Researcher: The target is 6-carboxy-5,6,7,8-tetrahydropterin synthase from Phycisphaerae, and the site is a patch of its strands and neighbouring loops. The binder is a 93-residue minibinder.

Target sequence: MFSVTISRVFAAAHAIRLYDGALETVHGHNWTVDVSVASDALDDIEVVMDFHALEQTVDALLAKAHNGNLNDLPPFSEGVNPTAERVAMWIGGEVAKTLPDQARLEEVRVGEAPGCVATYRPASGV

Starting binder: GLERPLAVLRVVAIRQARREMGPDIEIELLASNILEPPDGDDVGHVYFFDFRVVARGRTYTVFVLANAPPRPPSEELTEDGNIDVTLAITREN

In silico complex, binder last:
């Protein structure tokens, strides 16, 4: 099994619905993102997938959030709480749609602050 | 209407970049944005700045954001105010 990973940073604000139902004050973070794609086999040129294709996909996705408010971006504008976990799931879900047949999303790591990282790993069918 | 707070926060952002990356760096503003807060908040709650920075012959893209807390309308934002500024460094190819 092989995996490839790219790393990015983007700036965005968010506000989380708290346990009492109140919306916290909007505030910004510099978010770190690691996207890992895996395959059990290599392709014709001995790679999991083209790094440039993965970079372009992730860059286009993060550009929708960069310097903005996550609460205004689907799915977060439609009721999903923009937690680090849900941001990781959003990135992973969008990346997974673009992968070549032999590759699969392994995980997305989203860091909201130094030492504070949420990891999304696609469920194996639970 | 947001000229004064943006000017103050740009100065604060540049000062932070020089503090972290060196006083003699070359800095170019690439983009900025101000998020309007929800109802009831005052002026510009979150400010974003993208800079191109040249330091020791290397080029970086630097994201600086400022979280400015709500303040009474009579209280002006100052360069010495309690502004939470964070910086992230990435590189241009």
């Amino acid at each position: 099994m092989f995996s490839v990973t790219i790393s990015r940073v983007f700036a965005a604000a968010h506000a989380i619905r708290l346990y009492d139902g109140a919306l916290e004050t909007v505030h910004g973070h510099n978010w770190t993102v690691d996207v890992s794609v895996a395959s059990d086999a290599l392709d014709d040129i001995e790679v999991v997938m083209d790094f440039h294709a993965l970079e372009q996909t992730v860059d286009a996705l993060l550009a929708k959030a960069h310097n903005g408010n996550l609460n205004d971006l689907p799915p977060f504008s439609e009721g999903v709480n923009p937690t680090a976990e849900r941001v990781a799931m959003w990135i992973g879900g969008e990346v997974a749609k673009t992968l070549p047949d032999q590759a699969r999303l392994e995980e997305v790591r989203v860091g909201e602050a130094p030492g504070c990282v949420a990891t999304y790993r696609p469920a194996s069918g639970v | 209407g947001l000229e004064r707070p943006l000017a103050v926060l740009r100065v604060v952002a540049i000062r932070q970049a020089r503090r972290e990356m060196g006083p003699d760096i070359e800095i170019e503003l690439l983009a900025s944005n101000i998020l309007e807060p929800p109802d009831g908040d005052d002026v510009g709650h979150v400010y974003f700045f993208d800079f191109r920075v040249v330091a020791r012959g290397r080029t970086y893209t630097v994201f600086v954001l400022a979280n400015a807390p709500p303040r009474p309308p009579s209280e002006e934002l100052t360069e010495d105010g309690n502004i939470d500024v964070t910086l992230a460094i990435t590189r241009e190819n």

How do they meet?

Modeller: The binder's strands lie against the target's strand segments Val9 to Ala13 and His27 to Asn30, and its loop from His66 to Asn69. All structures and outcomes here are computed rather than measured, with each mutation's effect inferred from how a structure prediction rates the interface.

Researcher: Binder Val46, on strand 2, rests against target Ala13 and His27. What does V46Y do?

Modeller: It is predicted to destabilize the complex greatly. The tyrosine touches target His27 and hydrogen-bonds to the Gly28 backbone, while binder Asn67 loses those same contacts. The larger ring may be displacing its neighbour.

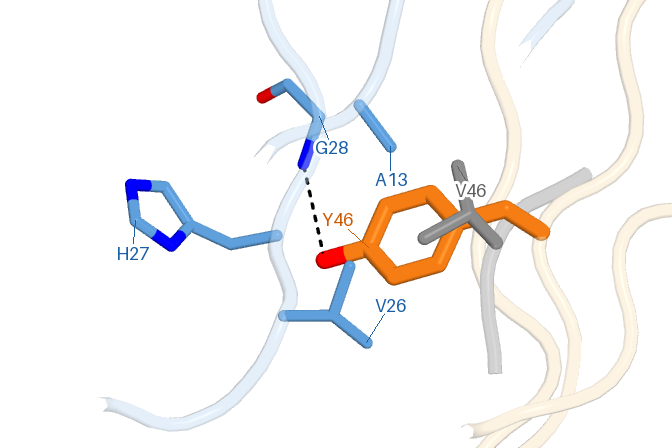
V46Y near target Ala13, His27 and Gly28, with the old side chain gray, the new one orange and target residues blue. In every panel, a dashed line is a polar contact in that particular model; the discussion ignores those that don't recur across predictions.

Researcher: On the same strand, binder Phe48 covers target Ala11, Ala12, Ala13, Asn67 and Gly68. How does F48W fare?

Modeller: Predicted affinity decreases sharply. Tryptophan keeps target Ala13, Asn67 and Gly68 but loses Ala11 and Ala12, suggesting that the bigger ring cannot settle onto this patch of small residues.

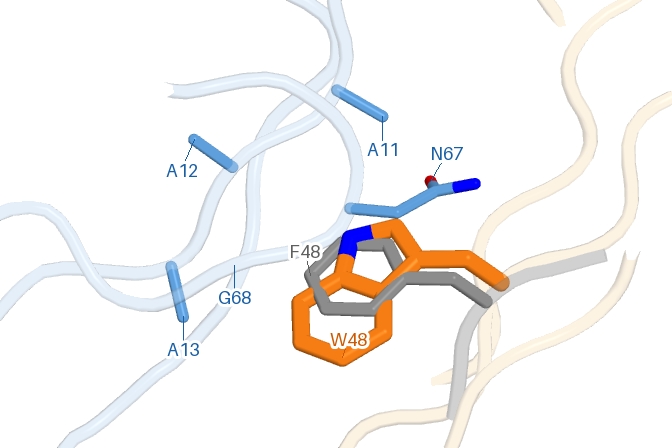
F48W beside target Ala11 to Ala13, Asn67 and Gly68.

Researcher: What about L35N? Binder Leu35, on strand 1, leans on target Gly68 and Asn69.

Modeller: It is predicted to be harmless, and the starting design stays the running best. The asparagine touches target Ala13 and hydrogen-bonds to Asn69, perhaps trading nonpolar contact for a polar one of similar value.

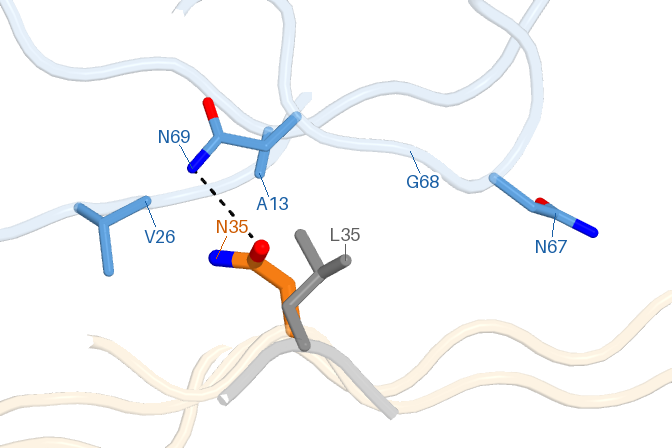
L35N with target Ala13, Gly68 and Asn69.

Researcher: F48Q puts an amide in place of the binder's ring over the target's alanines. What follows?

Modeller: A large predicted loss. The binder has no reliable placement, so its contacts cannot be read. A flexible polar chain is probably a poor cover for that nonpolar patch.

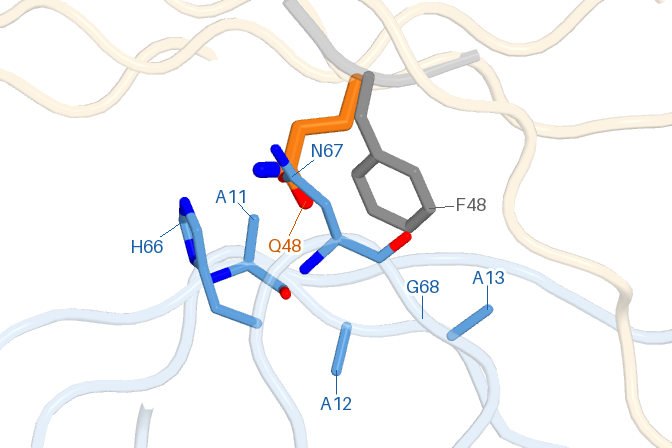
F48Q laid onto the earlier design's pose, near target Ala11 to Ala13 and His66 to Gly68.

Researcher: Binder Leu65, on strand 3, sits against target Gly28 and His29. What happens with L65V?

Modeller: It is predicted to strengthen binding, and this variant becomes the running best. Valine keeps those contacts and adds target Ala11 and Asn30. Hydrogen bonds also appear from the binder's Phe63 backbone and Thr86 to target Asn30, and from binder Asn67 to target His27. A shorter, beta-branched side chain suits a strand and may let the surfaces draw closer.

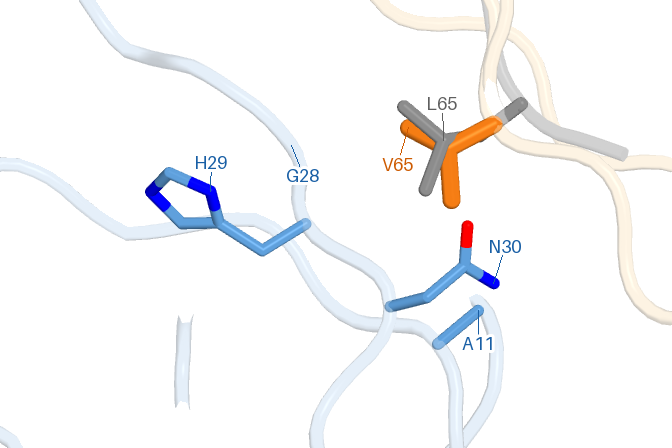
L65V among target Ala11, Gly28, His29 and Asn30.

Researcher: With Val65 carried forward, what does F48K do where the binder's ring meets the target's alanines, Asn67 and Gly68?

Modeller: It is predicted to be very harmful, and no dependable binding arrangement emerges. Burying a charge against methyl groups is likely to be costly.

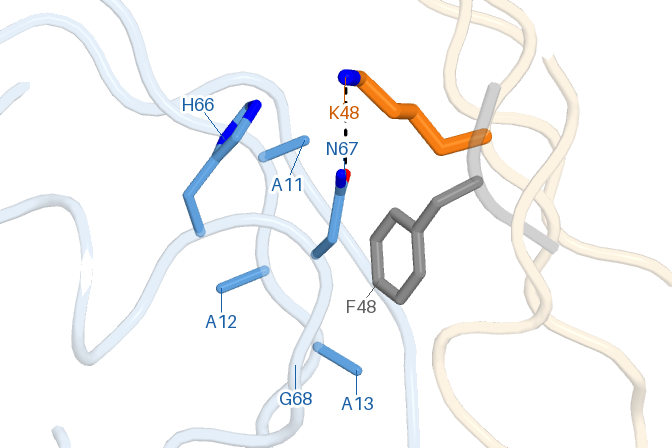
F48K near target Ala11 to Ala13 and His66 to Gly68.

Researcher: Binder Ser32, on strand 1, has no consistent contact with the target. And S32D?

Modeller: Predicted affinity is essentially unchanged, so serine stays. Aspartate makes no lasting contact either, which may be why its charge is tolerated.

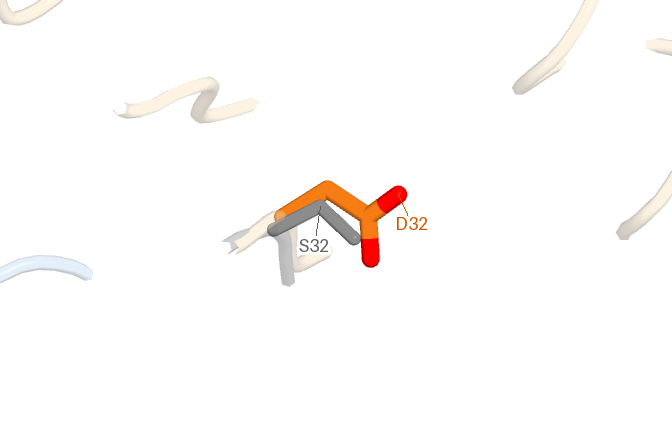
S32D, with no target residue close enough to draw.

Researcher: F48G removes the binder side chain spanning the target's alanines and adjacent loop. What is the result?

Modeller: That is predicted to weaken binding severely. Glycine only grazes target Asn67. Binder Leu35 leaves target Asn69 for Ala12, Ala13 and Asn67, apparently filling some of the vacancy, but binder Val46 loses target Ala13 and binder Val65 loses target Asn30.

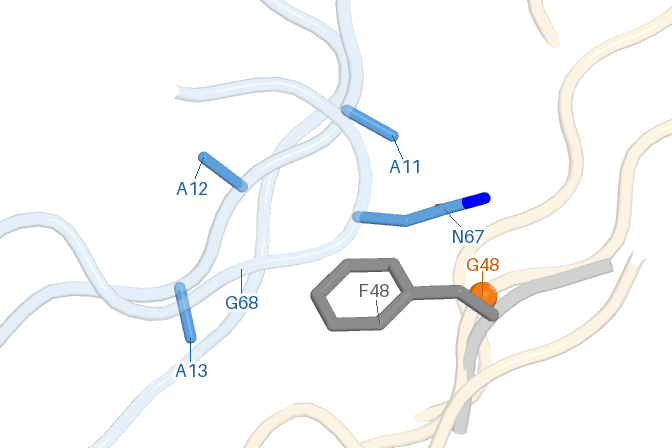
F48G beside target Ala11 to Ala13, Asn67 and Gly68.

Researcher: The binder's own Asn67, on strand 3, hydrogen-bonds to target His27 and the Gly28 backbone. How does N67D compare?

Modeller: It is predicted to be neutral and is not kept. Aspartate still touches target His27 and bonds to the Gly28 backbone. The His27 hydrogen bond goes, as do the contacts of binder Val65 and Thr86 with target Asn30, so these seem dispensable here.

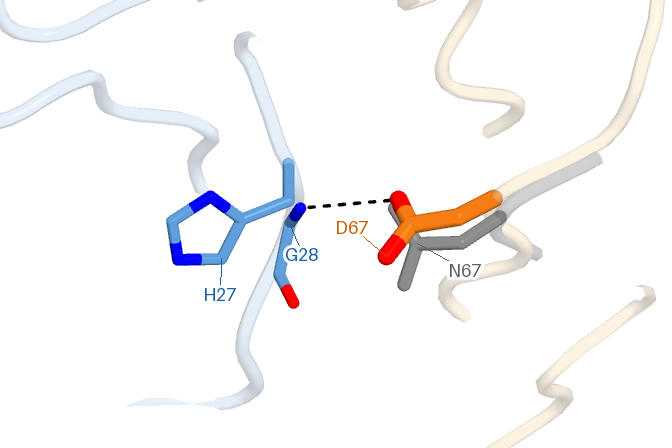
N67D next to target His27 and Gly28.

Researcher: Binder Val65 touches target Ala11, Gly28, His29 and Asn30. What about V65S?

Modeller: Predicted affinity decreases. Serine only brushes target Gly28 to Asn30, and binder Asn67 loses its hydrogen bond to target His27. Serine is probably too small and polar to fill the space.

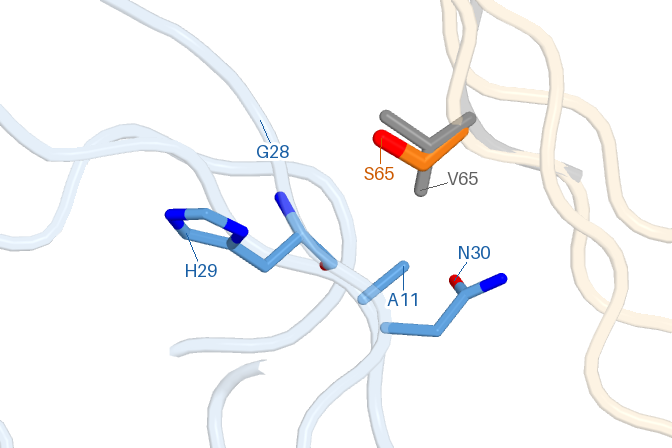
V65S with target Ala11 and Gly28 to Asn30.

Researcher: Binder Tyr47, on strand 2, makes no sustained contact with the target. What does Y47A do?

Modeller: It is predicted to stabilize the complex and joins L65V in the running best. Alanine also stays clear of the target. The binder's Leu87 backbone gains a hydrogen bond to target Asn30, while binder Val46 loses target Ala13 and binder Val65 loses target Asn30. These contacts don't explain the result; an adjustment within the binder's sheet is one possibility.

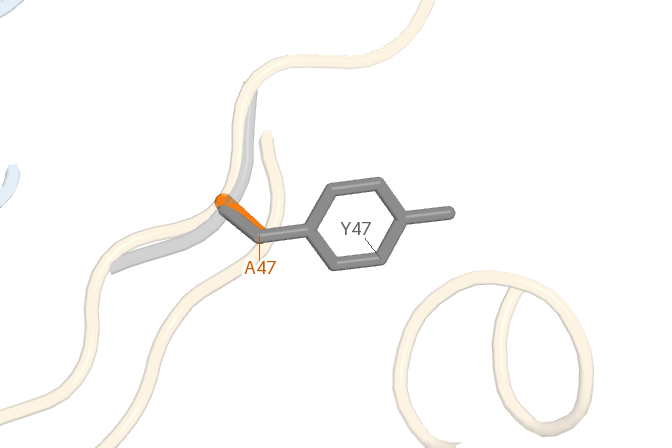
Y47A, with no target residue near enough to show.

Researcher: Binder Val65 now rests on target Gly28 and His29. How does V65K fare?

Modeller: The predicted loss is large, and the binder's position becomes uncertain. A long, charged chain presumably cannot be housed so near the target's strand.

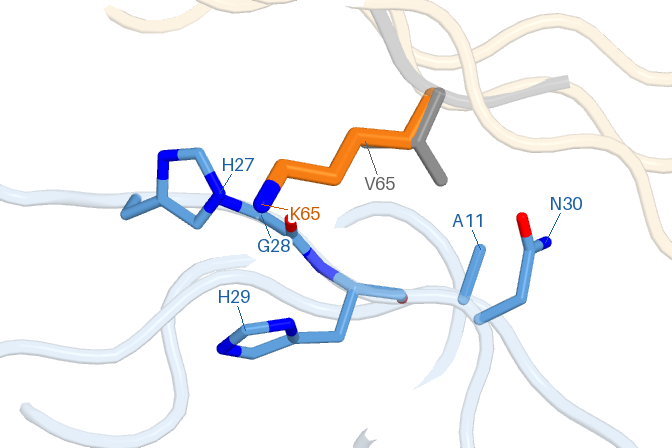
V65K laid onto the earlier design's pose, near target Ala11 and His27 to Asn30.

Researcher: On strand 4, binder Ala88 meets target Val9 and Asn30. What comes of A88T?

Modeller: Little changes in predicted affinity, so alanine remains. Threonine keeps those contacts and hydrogen-bonds to target Asn30, which also gains a bond to the binder's Thr86 backbone but loses those to its Phe63 and Leu87 backbones. The exchanges may cancel.

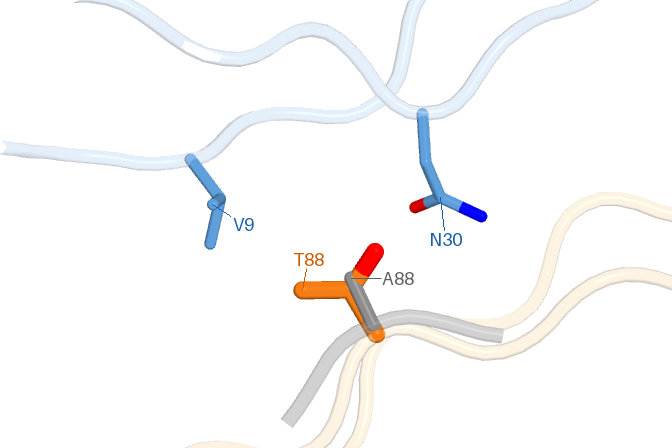
A88T beside target Val9 and Asn30.

Researcher: And V65Q, replacing the binder's valine against target Gly28 and His29?

Modeller: It is predicted to destabilize the complex substantially. Glutamine touches the same residues, but binder Phe48 loses target Gly68. Target Asn30 loses its hydrogen bonds to the binder's Phe63 backbone and Thr86 side chain, bonding to the Thr86 backbone instead. Even without a charge, a longer polar chain seems to disturb the fit.

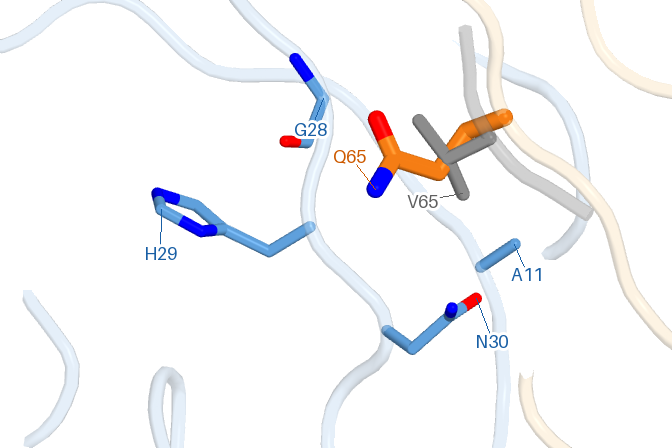
V65Q among target Ala11, Gly28, His29 and Asn30.

Researcher: Binder Pro37, on strand 1, has no regular partner on the target. What does P37A do?

Modeller: It brings a predicted gain and enters the running best. Alanine reaches target Val26, although binder Phe48 loses target Gly68 and the binder's Leu87 backbone loses its bond to target Asn30. The new nonpolar contact may help, as may freeing the strand from proline's backbone constraint.

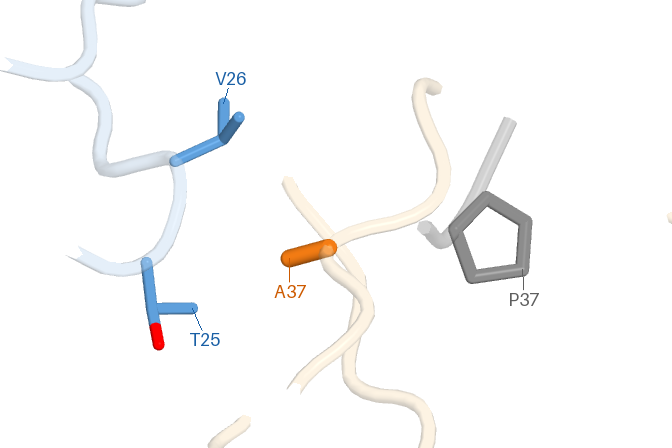
P37A next to target Thr25 and Val26.

Researcher: Binder Phe63, on strand 3, lies against target Val9, Phe10 and His66, and its backbone bonds to target Asn30. What about F63D?

Modeller: It is predicted to be harmless, though it is not carried forward. Aspartate loses target Val9 and Phe10 but retains His66 and the backbone bond. The ring seems to contribute less than its contacts suggest.

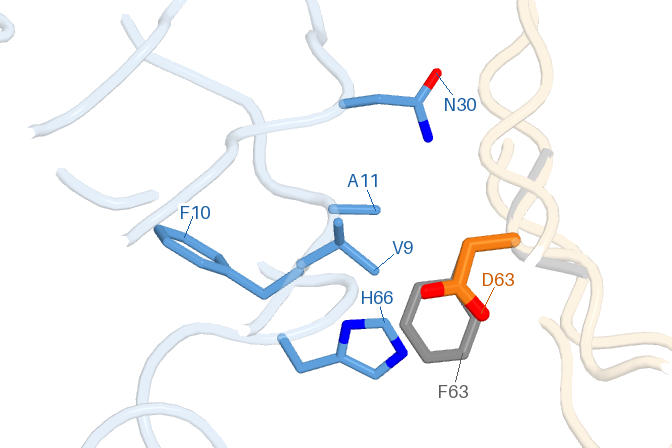
F63D with target Val9, Phe10, Asn30 and His66.

Researcher: F63N replaces that same ring, over target Val9, Phe10 and His66, with an amide. How does it compare?

Modeller: Predicted affinity holds about level, and phenylalanine stays. Asparagine keeps only the backbone bond to target Asn30. The binder's Thr86 backbone also bonds there, and binder Ala88 loses target Val9. Binder position 63 may matter mainly through its backbone.

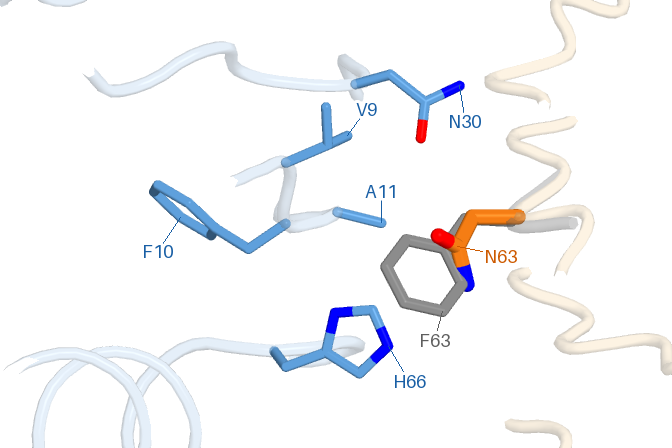
F63N near target Val9, Phe10, Asn30 and His66.

Researcher: Which design is best overall?

Modeller: The P37A/Y47A/L65V variant, which has a confidently modelled interface and a large predicted gain over the start.

Final binder: GLERPLAVLRVVAIRQARREMGPDIEIELLASNILEAPDGDDVGHVAFFDFRVVARGRTYTVFVVANAPPRPPSEELTEDGNIDVTLAITREN

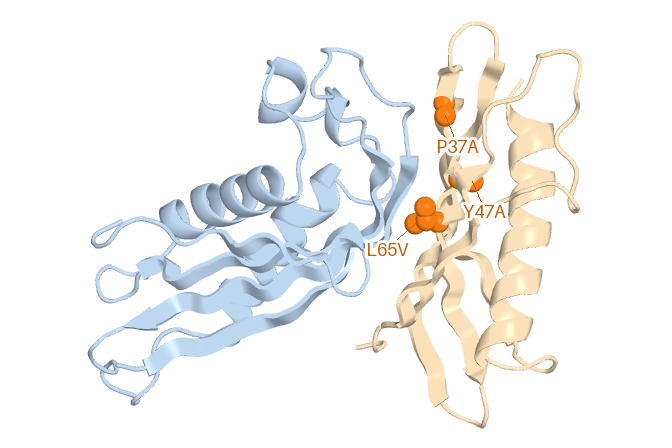
The whole final complex, with the target pale blue, the binder pale orange and side chains that differ from the start as orange spheres.

Researcher: What does this target want from a binder?

Modeller: The predictions favor closely fitted nonpolar side chains at binder positions 48 and 65. Phenylalanine at 48 suits the target's alanine patch, where the bulkier, polar, charged and glycine replacements all bring large predicted losses. Compact valine at 65 suits target Gly28 to Asn30 better than leucine or serine, and far better than lysine or glutamine.

Elsewhere on the binder, they favor valine over bulky tyrosine at 46, alanine at 37 beside target Val26, and alanine at 47, which seems to act indirectly. Binder positions 32, 35, 63, 67 and 88 tolerate the polar replacements tried.

The modelled interface also keeps hydrogen bonds from binder Asn33 and Asp50 to the target's His66 and Asn67 loop, though no variant tests those residues. Others join binder Asn67 to the target's Gly28 backbone, and the binder's Phe63 backbone and Thr86 to target Asn30. Above all, the predictions favor avoiding extra bulk, cavities and polarity at binder positions 48 and 65.